The site addressed here, on a cytochrome c5 family protein from Accumulibacter sp., poses a problem of mixed chemistry. Its largely helical surface sets small aliphatic side chains beside charged groups, amides and a histidine, so a binder must cover nonpolar patches without stranding their polar neighbors. All structures and binding effects described here are inferred by computation, not observed.

Target sequence: MKKANLARHRSRLPLAALLLGLFPLVSHAADRSGKEVVDTVCIACHGPGKDGAPKIGDIDAWKPRLQNGVAPLVNSAIGGHKGMPARGGMASLSDAEIRAAVNCMVGQTAGAAVKQH

Starting binder sequence: QIYKKDGIYYLKMTLEDGSIIKALVFEYNGNQSVIMDILNEDGEKTETYLIIFDKDTKEVKSFSKLFGESDLSEEEAIELAKQILEIVEENQ

Structure prediction before any mutation:
């Protein structure tokens, strides 16, 4: 009688880990806050509005982008598109860090708008 | 108090417990979006929500908590956003 589970557990471990050696680079020890990611990565384009990026604080620029909620924005930031590189150009950012950064930019933009009015 | 500028309604409310809501409301492509900041009685922001409604059916299309640890349930936040929309509609 073969030992329970021994044959199956061997085939999972070594190849997946080795072939995806970039996963350790993506799996950093601790996620950065949304504000930290915004201030260090996103601000370069979203501060001045470079290449059509909606400026943080410009609620009118964000309105059409928010029409279907935050989730599509997060997905677009992860995958990238023309004018915005994937993950804002920093491959080491996790999906959770990207989500926190998008939430932070939207929250800062709305906060600036309500504070003025 | 409520006012409108550039197609956006801005609203400030004080709740019975001293909390303050500052919100904005806008319409885009058949949706009404409510973004609301919840501030404690000291004026510090503790939570932020984005809630998107279908303008015609009033169904929730999207719910997002953008900031803070939740004191409000999702249902409580949605109900508050609906009250904000009612105020906006009464002032149109």
């Amino acid at each position: 009688m073969k030992k329970a589970n021994l044959a199956r557990h061997r085939s999972r471990l070594p190849l997946a880990a080795l072939l995806l050696g970039l996963f350790p680079l993506v799996s950093h020890a601790a996620d950065r806050s949304g504000k930290e990611v915004v201030d260090t990565v996103c601000i370069a384009c979203h501060g001045p509005g470079k290449d059509g990026a909606p400026k943080i604080g410009d609620i009118d620029a964000w309105k059409p982008r928010l029409q279907n909620g935050v989730a599509p924005l997060v997905n677009s930031a992860i995958g990238g598109h023309k004018g915005m590189p994937a993950r804002g150009g920093m491959a080491s950012l996790s999906d959770a860090e990207i989500r926190a950064a998008v939430n932070c930019m939207v929250g800062q933009t709305a906060g600036a708008a309500v504070k003025q009015h | 108090q409520i006012y409108k500028k550039d197609g956006i309604y801005y609203l400030k409310m004080t709740l019975e417990d001293g909390s303050i809501i500052k919100a904005l409301v806008f319409e885009y492509n058949g949706n009404q979006s409510v973004i609301m900041d919840i501030l404690n009685e000291d004026g510090e922001k503790t939570e932020t929500y984005l809630i998107i409604f279908d303008k015609d059916t009033k169904e929730v299309k999207s719910f997002s908590k953008l900031f803070g640890e939740s004191d409000l349930s999702e249902e409580e936040a949605i109900e508050l956003a609906k009250q904000i929309l009612e105020i906006v509609e009464e002032n149109q």

The binder, a 92-residue minibinder, meets the site mainly through its β-strands. Each mutant is built on and compared with the template, the best design up to that point. Target residues are labeled as such; all others belong to the binder.

The first mutant is D6N/I8T. Loop residue D6 lies near the like charge of target D60, and I8, on strand 2, rests against target I59 and K63. The pair yields a binder predicted to grip the target more firmly, and this becomes the template. In a shifted pose, N6 hydrogen-bonds to target D60 and, through its backbone, to target K63, which also bonds to T8. Replacing repulsion with hydrogen bonds plausibly explains the gain, though neither substitution is tested alone.

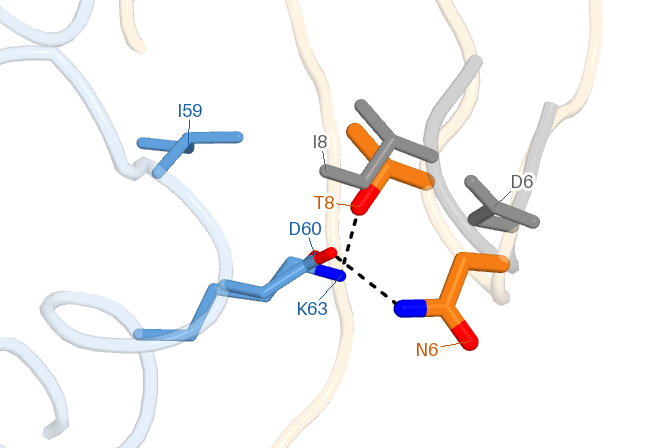
D6N/I8T beside target I59, D60 and K63, with old side chains gray, new ones orange and target residues blue. Dashes in these pictures mark polar contacts in a single prediction; the text follows the consensus of the predictions, so the two can differ.

L50Y/I52N/S64I alters strands 5 and 6, where L50 grazes target L66, G69 and V70, I52 contacts target N68, and S64 meets target V70. The modelled verdict is a much worse binder. Y50 hydrogen-bonds to the backbone of target L66 and I64 still meets target V70, but N52 makes only glancing contact. Lost packing at 52 or added bulk at 50 or 64 may be responsible.

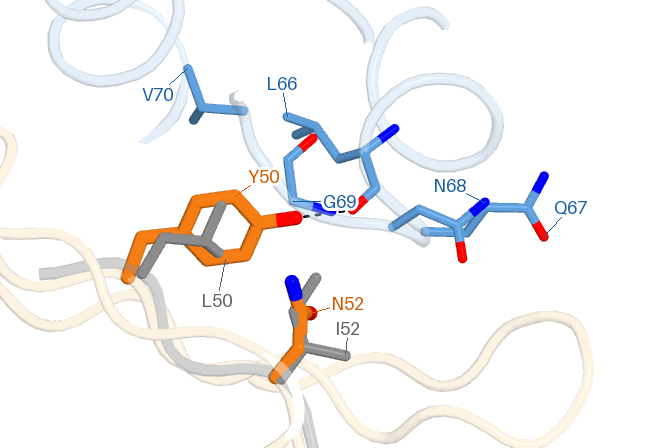
L50Y and I52N with target residues L66 through V70.

Y3D/Y10F changes two tyrosines: Y3, on strand 1, lies against target H117, and Y10, on strand 2, covers target A113, V114 and H117. Predicted binding deteriorates. F10 keeps the same partners, whereas D3 scarcely reaches the histidine. Loss of the ring at 3 is the likelier cause, although the missing hydroxyl at 10 may contribute.

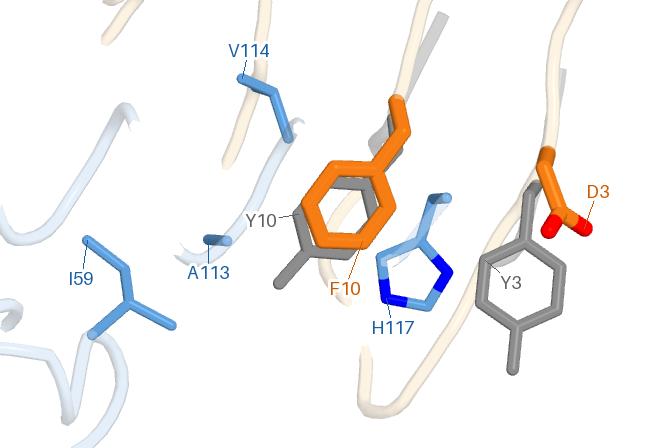
Y3D/Y10F with target I59, A113, V114 and H117.

In Y28I/K58L/S64T, strand 3 residue Y28 starts against target P64 and Q67, K58 has no lasting target contact, and S64 touches target V70. The complex is expected to form more readily, and the mutant becomes the template. I28 lies against target K63 and Q67, L58 stays clear of the target, and T64 retains target V70. A compact, branched side chain at 28 may fit the aliphatic stems of the lysine and glutamine better than a ring.

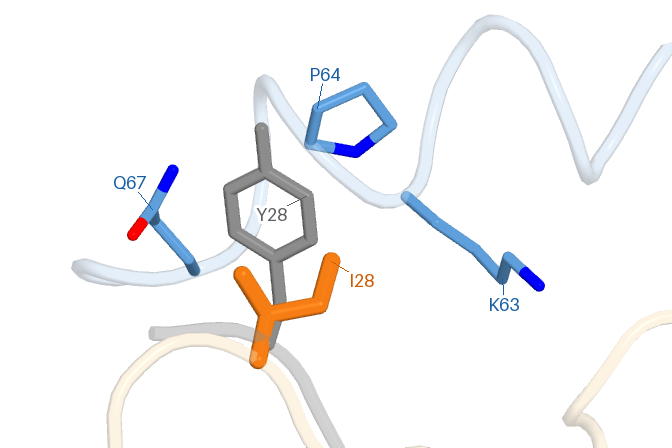
Y28I with target K63, P64 and Q67.

N29K/D37I/E47N replaces N29, a loop residue hydrogen-bonded to target Q67; D37, which brushes target G111 and V114 from strand 4; and E47, which has no stable contact. Introduced into the template, it produces no appreciable change in computed binding and is not retained. K29 leans on target Q67 without the hydrogen bond, and I37 reaches target A110 and V114. These changes may offset each other or simply matter little.

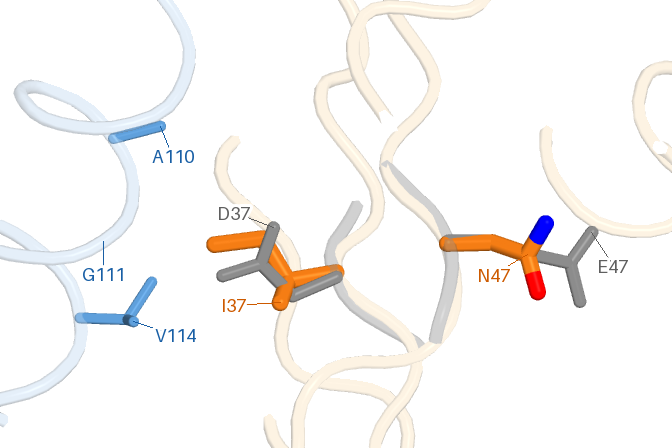
D37I and E47N with target A110, G111 and V114.

N6T/S62T involves N6, bonded to target D60 and K63, and S62, on strand 6 at the fringe of target G69. It yields a binder predicted to hold the target far less firmly. T62 contacts the glycine, but T6 loses the asparagine's hydrogen bonds, perhaps because it is shorter. N31 also loses its bond to the backbone of target Q67, and I52 leaves target N68, so the disturbance appears to spread.

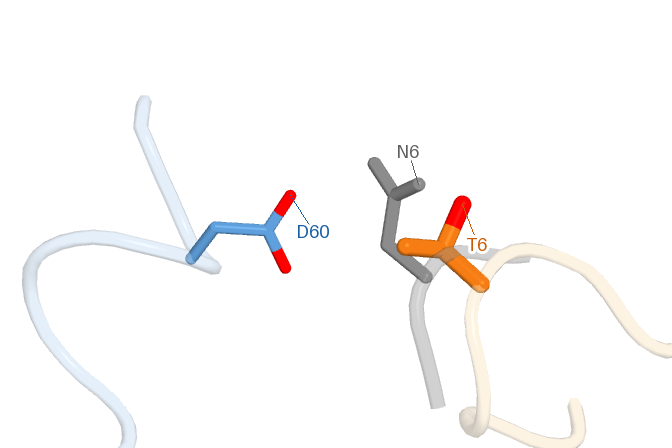
N6T with target D60.

F26N/N31R replaces F26, which rests on target K63 from strand 3, and N31, which bonds to the backbone of target Q67 from strand 4. By prediction, this is a worse binder. N26 still touches target K63, while R31 bonds instead to target N68, which I52 no longer contacts. The smaller surface at 26 or the redirected bond could account for the loss.

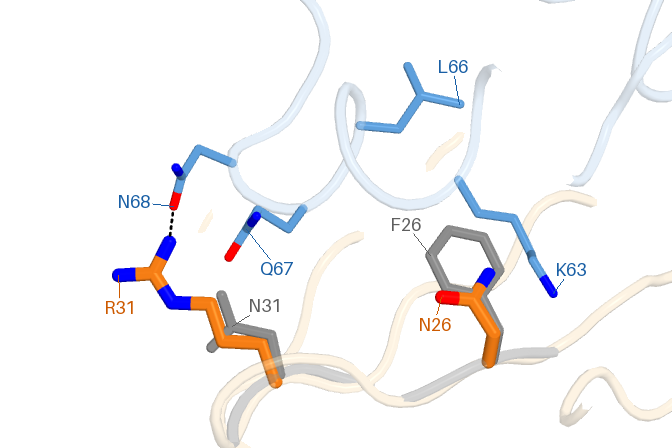
F26N/N31R with target K63, L66, Q67 and N68.

K22H/N29K/D37I combines two earlier substitutions, at the residues near target Q67 and G111, with one at K22, which meets target V114 from strand 3. Modelled binding remains comparable, and the template stays. H22 keeps that contact, K29 lies along target Q67 and I37 touches target A110, while Y10 loses target V114. These positions appear to allow some latitude.

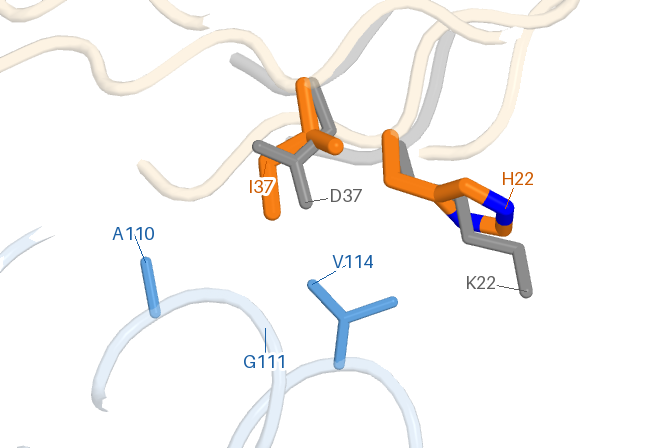
K22H and D37I with target A110, G111 and V114.

L24W/F26Y enlarges two strand 3 residues: L24, seated among target I59, A110 and V114, and F26, against target K63. The complex is expected to form much less readily. W24 additionally reaches target A113 and Y26 keeps target K63, but Y10 loses target A113 and V114, and I35 loses target A110. The indole probably crowds out its neighbors, though the added hydroxyl is not excluded.

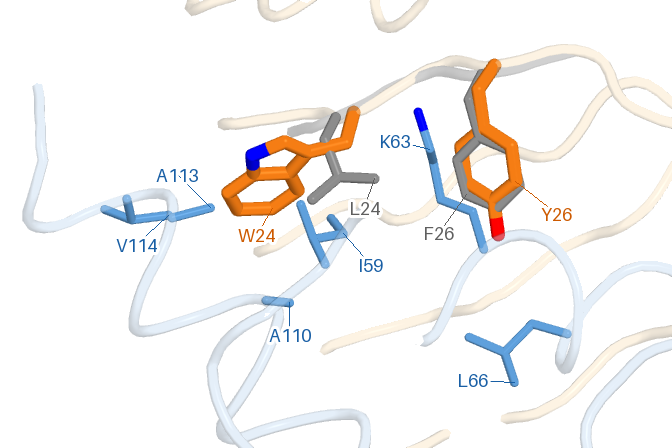
L24W/F26Y with target I59, K63, L66, A110, A113 and V114.

Y10N/F26G removes the rings that cover target A113, V114 and H117 and target K63, respectively. It produces a large loss in predicted binding. No reliable pose emerges, so new contacts cannot be assigned. The lost nonpolar surface is a likely cause, and glycine may also destabilize the strand.

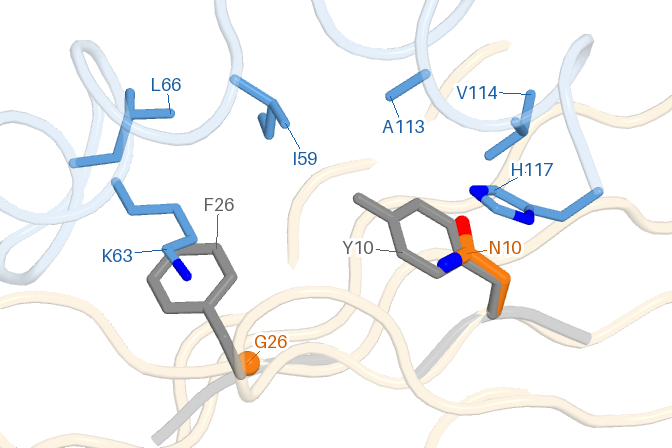
Y10N/F26G laid onto the template's pose, with target I59, K63, L66, A113, V114 and H117.

Y3N/Y10S exchanges both tyrosines that contact target H117 for small polar residues. The resulting binder is predicted to grip far less firmly. The pose moves, N3 only skims the histidine, and S10 hydrogen-bonds to it without covering target A113 or V114. That bond seems a poor replacement for aromatic packing.

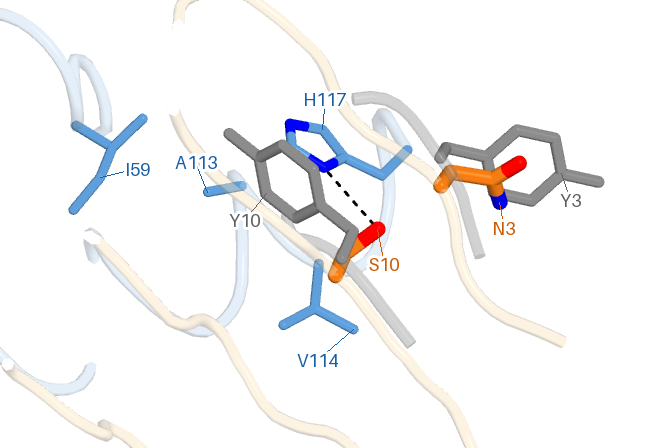
Y3N/Y10S with target I59, A113, V114 and H117.

N29K/L58K/T64S changes N29, bonded to target Q67, and reverts both the noncontacting L58 and T64, which touches target V70. The computation points to a neutral change, and the template is kept. K29 and S64 make only faint contact, and K58 no steady one. Tolerance of both reversions suggests that Y28I supplied most of the earlier gain, although N29K complicates the comparison.

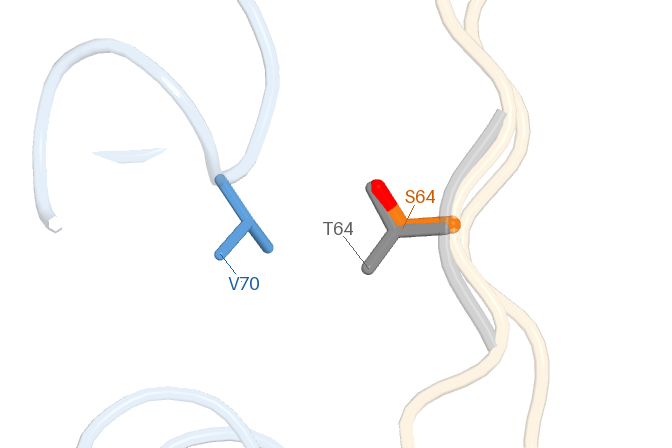
T64S with target V70, the old binder laid onto the new pose.

N31F/S33V/I52W alters N31, bonded to the backbone of target Q67; S33, which grazes target L66; and I52, against target N68. Computed binding deteriorates sharply. W52 contacts target L66 and G69 and bonds to the leucine's backbone, but F31 cannot make the asparagine's hydrogen bond, V33 has no lasting contact, and I28 leaves target K63. The larger rings may disturb the fit along this loop.

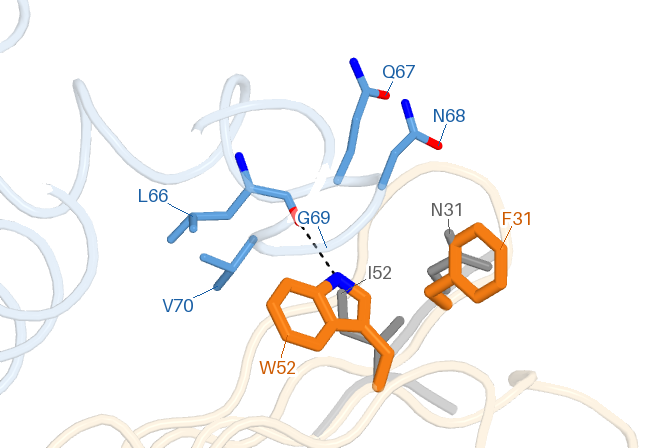
N31F and I52W with target residues L66 through V70.

K22Y/T64I replaces the residues facing target V114 and V70, respectively. The complex is expected to form far less readily. Both contacts persist, and K61 gains a bond to target N68, but N31 and I52 lose their holds on target Q67 and N68. The local contacts do not explain the size of the loss, though I64 recurs from another poorly predicted mutant and may be too bulky.

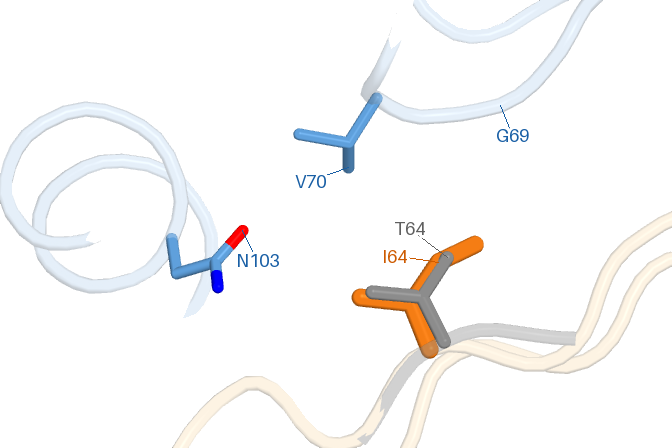
T64I with target G69, V70 and N103.

L24R/N31D puts charges in place of L24, amid target I59, A110 and V114, and N31, at the backbone of target Q67. It produces a large modelled loss in binding. R24 bonds to the backbone of target A110 but abandons target I59 and V114, and D31 scarcely meets target Q67. The pose changes, parting Y3 from target H117 and N6 from target D60. A charge probably suits the nonpolar patch poorly, and aspartate lacks asparagine's side-chain donor.

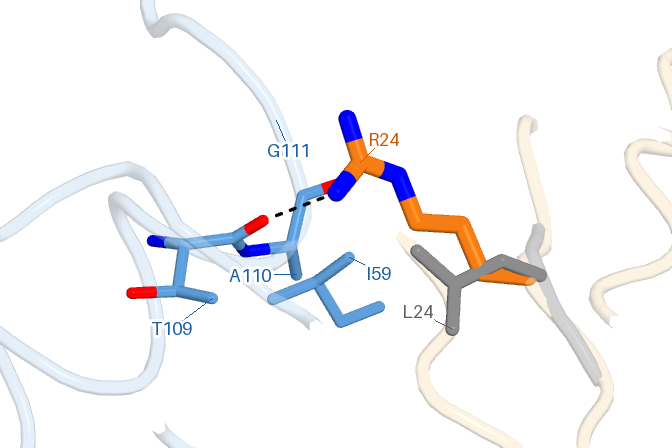
L24R with target I59, T109, A110 and G111, the old binder laid onto the new pose.

Y3H/D37T changes Y3, against target H117, and D37, at the margin of target G111 and V114. It yields a binder with a weaker predicted grip. H3 both touches and hydrogen-bonds to the target histidine, while T37 has no steady partner. L24 loses target V114 and N31 its backbone bond, which may outweigh the new interaction.

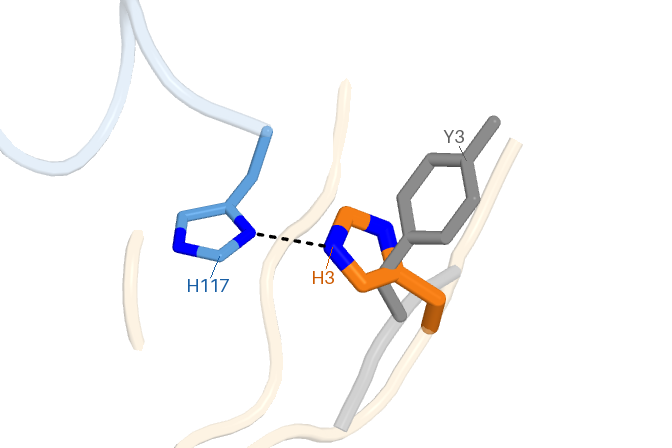
Y3H with target H117.

T8Y/L66S replaces T8, bonded to target K63, and the binder's L66, which lies on target N103 and V106 from strand 6. The prediction is a much worse binder. In a displaced pose, Y8 contacts target I59, D60 and K63 and bonds to the aspartate, but N6 loses its hydrogen bonds and S66 retains only target N103. The tyrosine may displace N6, while serine leaves the valine uncovered.

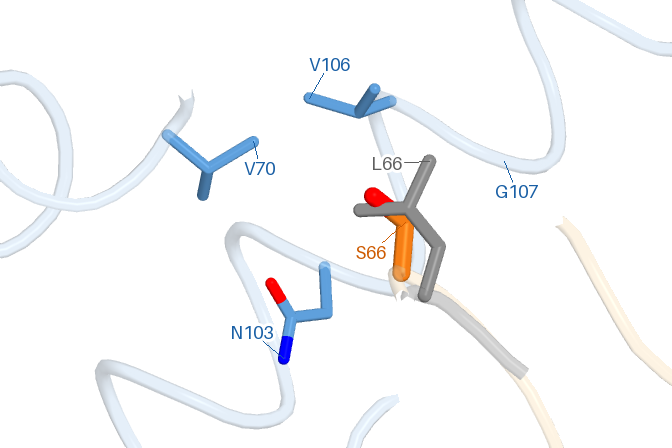
L66S with target V70, N103, V106 and G107.

K5R/L24Y/I28D alters K5, which brushes target H117; L24, among target I59, A110 and V114; and I28, against target K63 and Q67. Predicted binding deteriorates greatly, and no dependable pose is found. Excess bulk at 24 or lost nonpolar contact at 28 could be responsible.

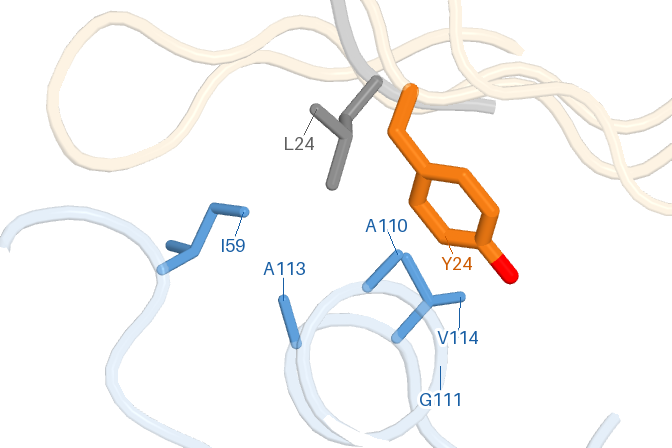
L24Y with target I59, A110, G111, A113 and V114.

The best design overall is D6N/I8T/Y28I/K58L/S64T, which has a confidently modelled interface and is predicted to bind better than the starting design.

Final binder sequence: QIYKKNGTYYLKMTLEDGSIIKALVFEINGNQSVIMDILNEDGEKTETYLIIFDKDTLEVKSFTKLFGESDLSEEEAIELAKQILEIVEENQ

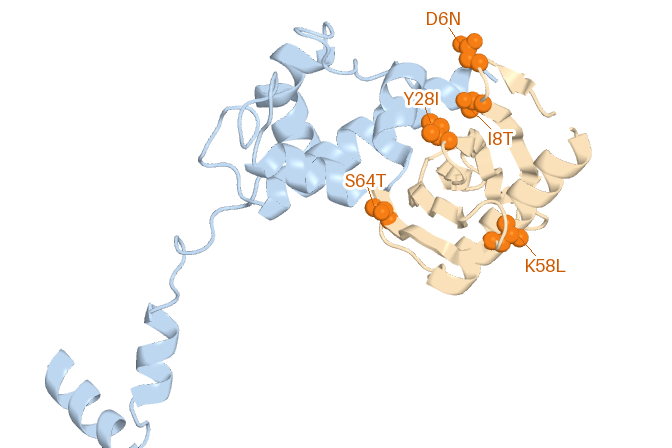
The final complex, with the target pale blue, the binder pale orange and side chains that differ from the start as orange spheres.

Because substitutions were made in groups, preferences at single positions remain inferences. The predictions favor small, neutral hydrogen-bonding residues opposite target D60 and K63, namely N6 and T8, and an amide at 31 for the backbone of target Q67. They favor aromatic rings at 3 and 10 around target A113, V114 and H117, and F26 with a compact I28 along target K63 and Q67. Medium aliphatic residues suit the rest: L24 and I35 at the patch around target A110, I52 at target N68, and the binder's L66 at target V106. Threonine or serine suffices against target V70, and positions 29, 37, 47 and 58 show some tolerance.

The predictions disfavor an acid beside target D60, rings or charge at 24, added bulk at 8, 52 or 64, and removal of the aromatic rings. New hydrogen bonds bring no predicted benefit when they come at the expense of established packing or of the bonds made by N6 and N31.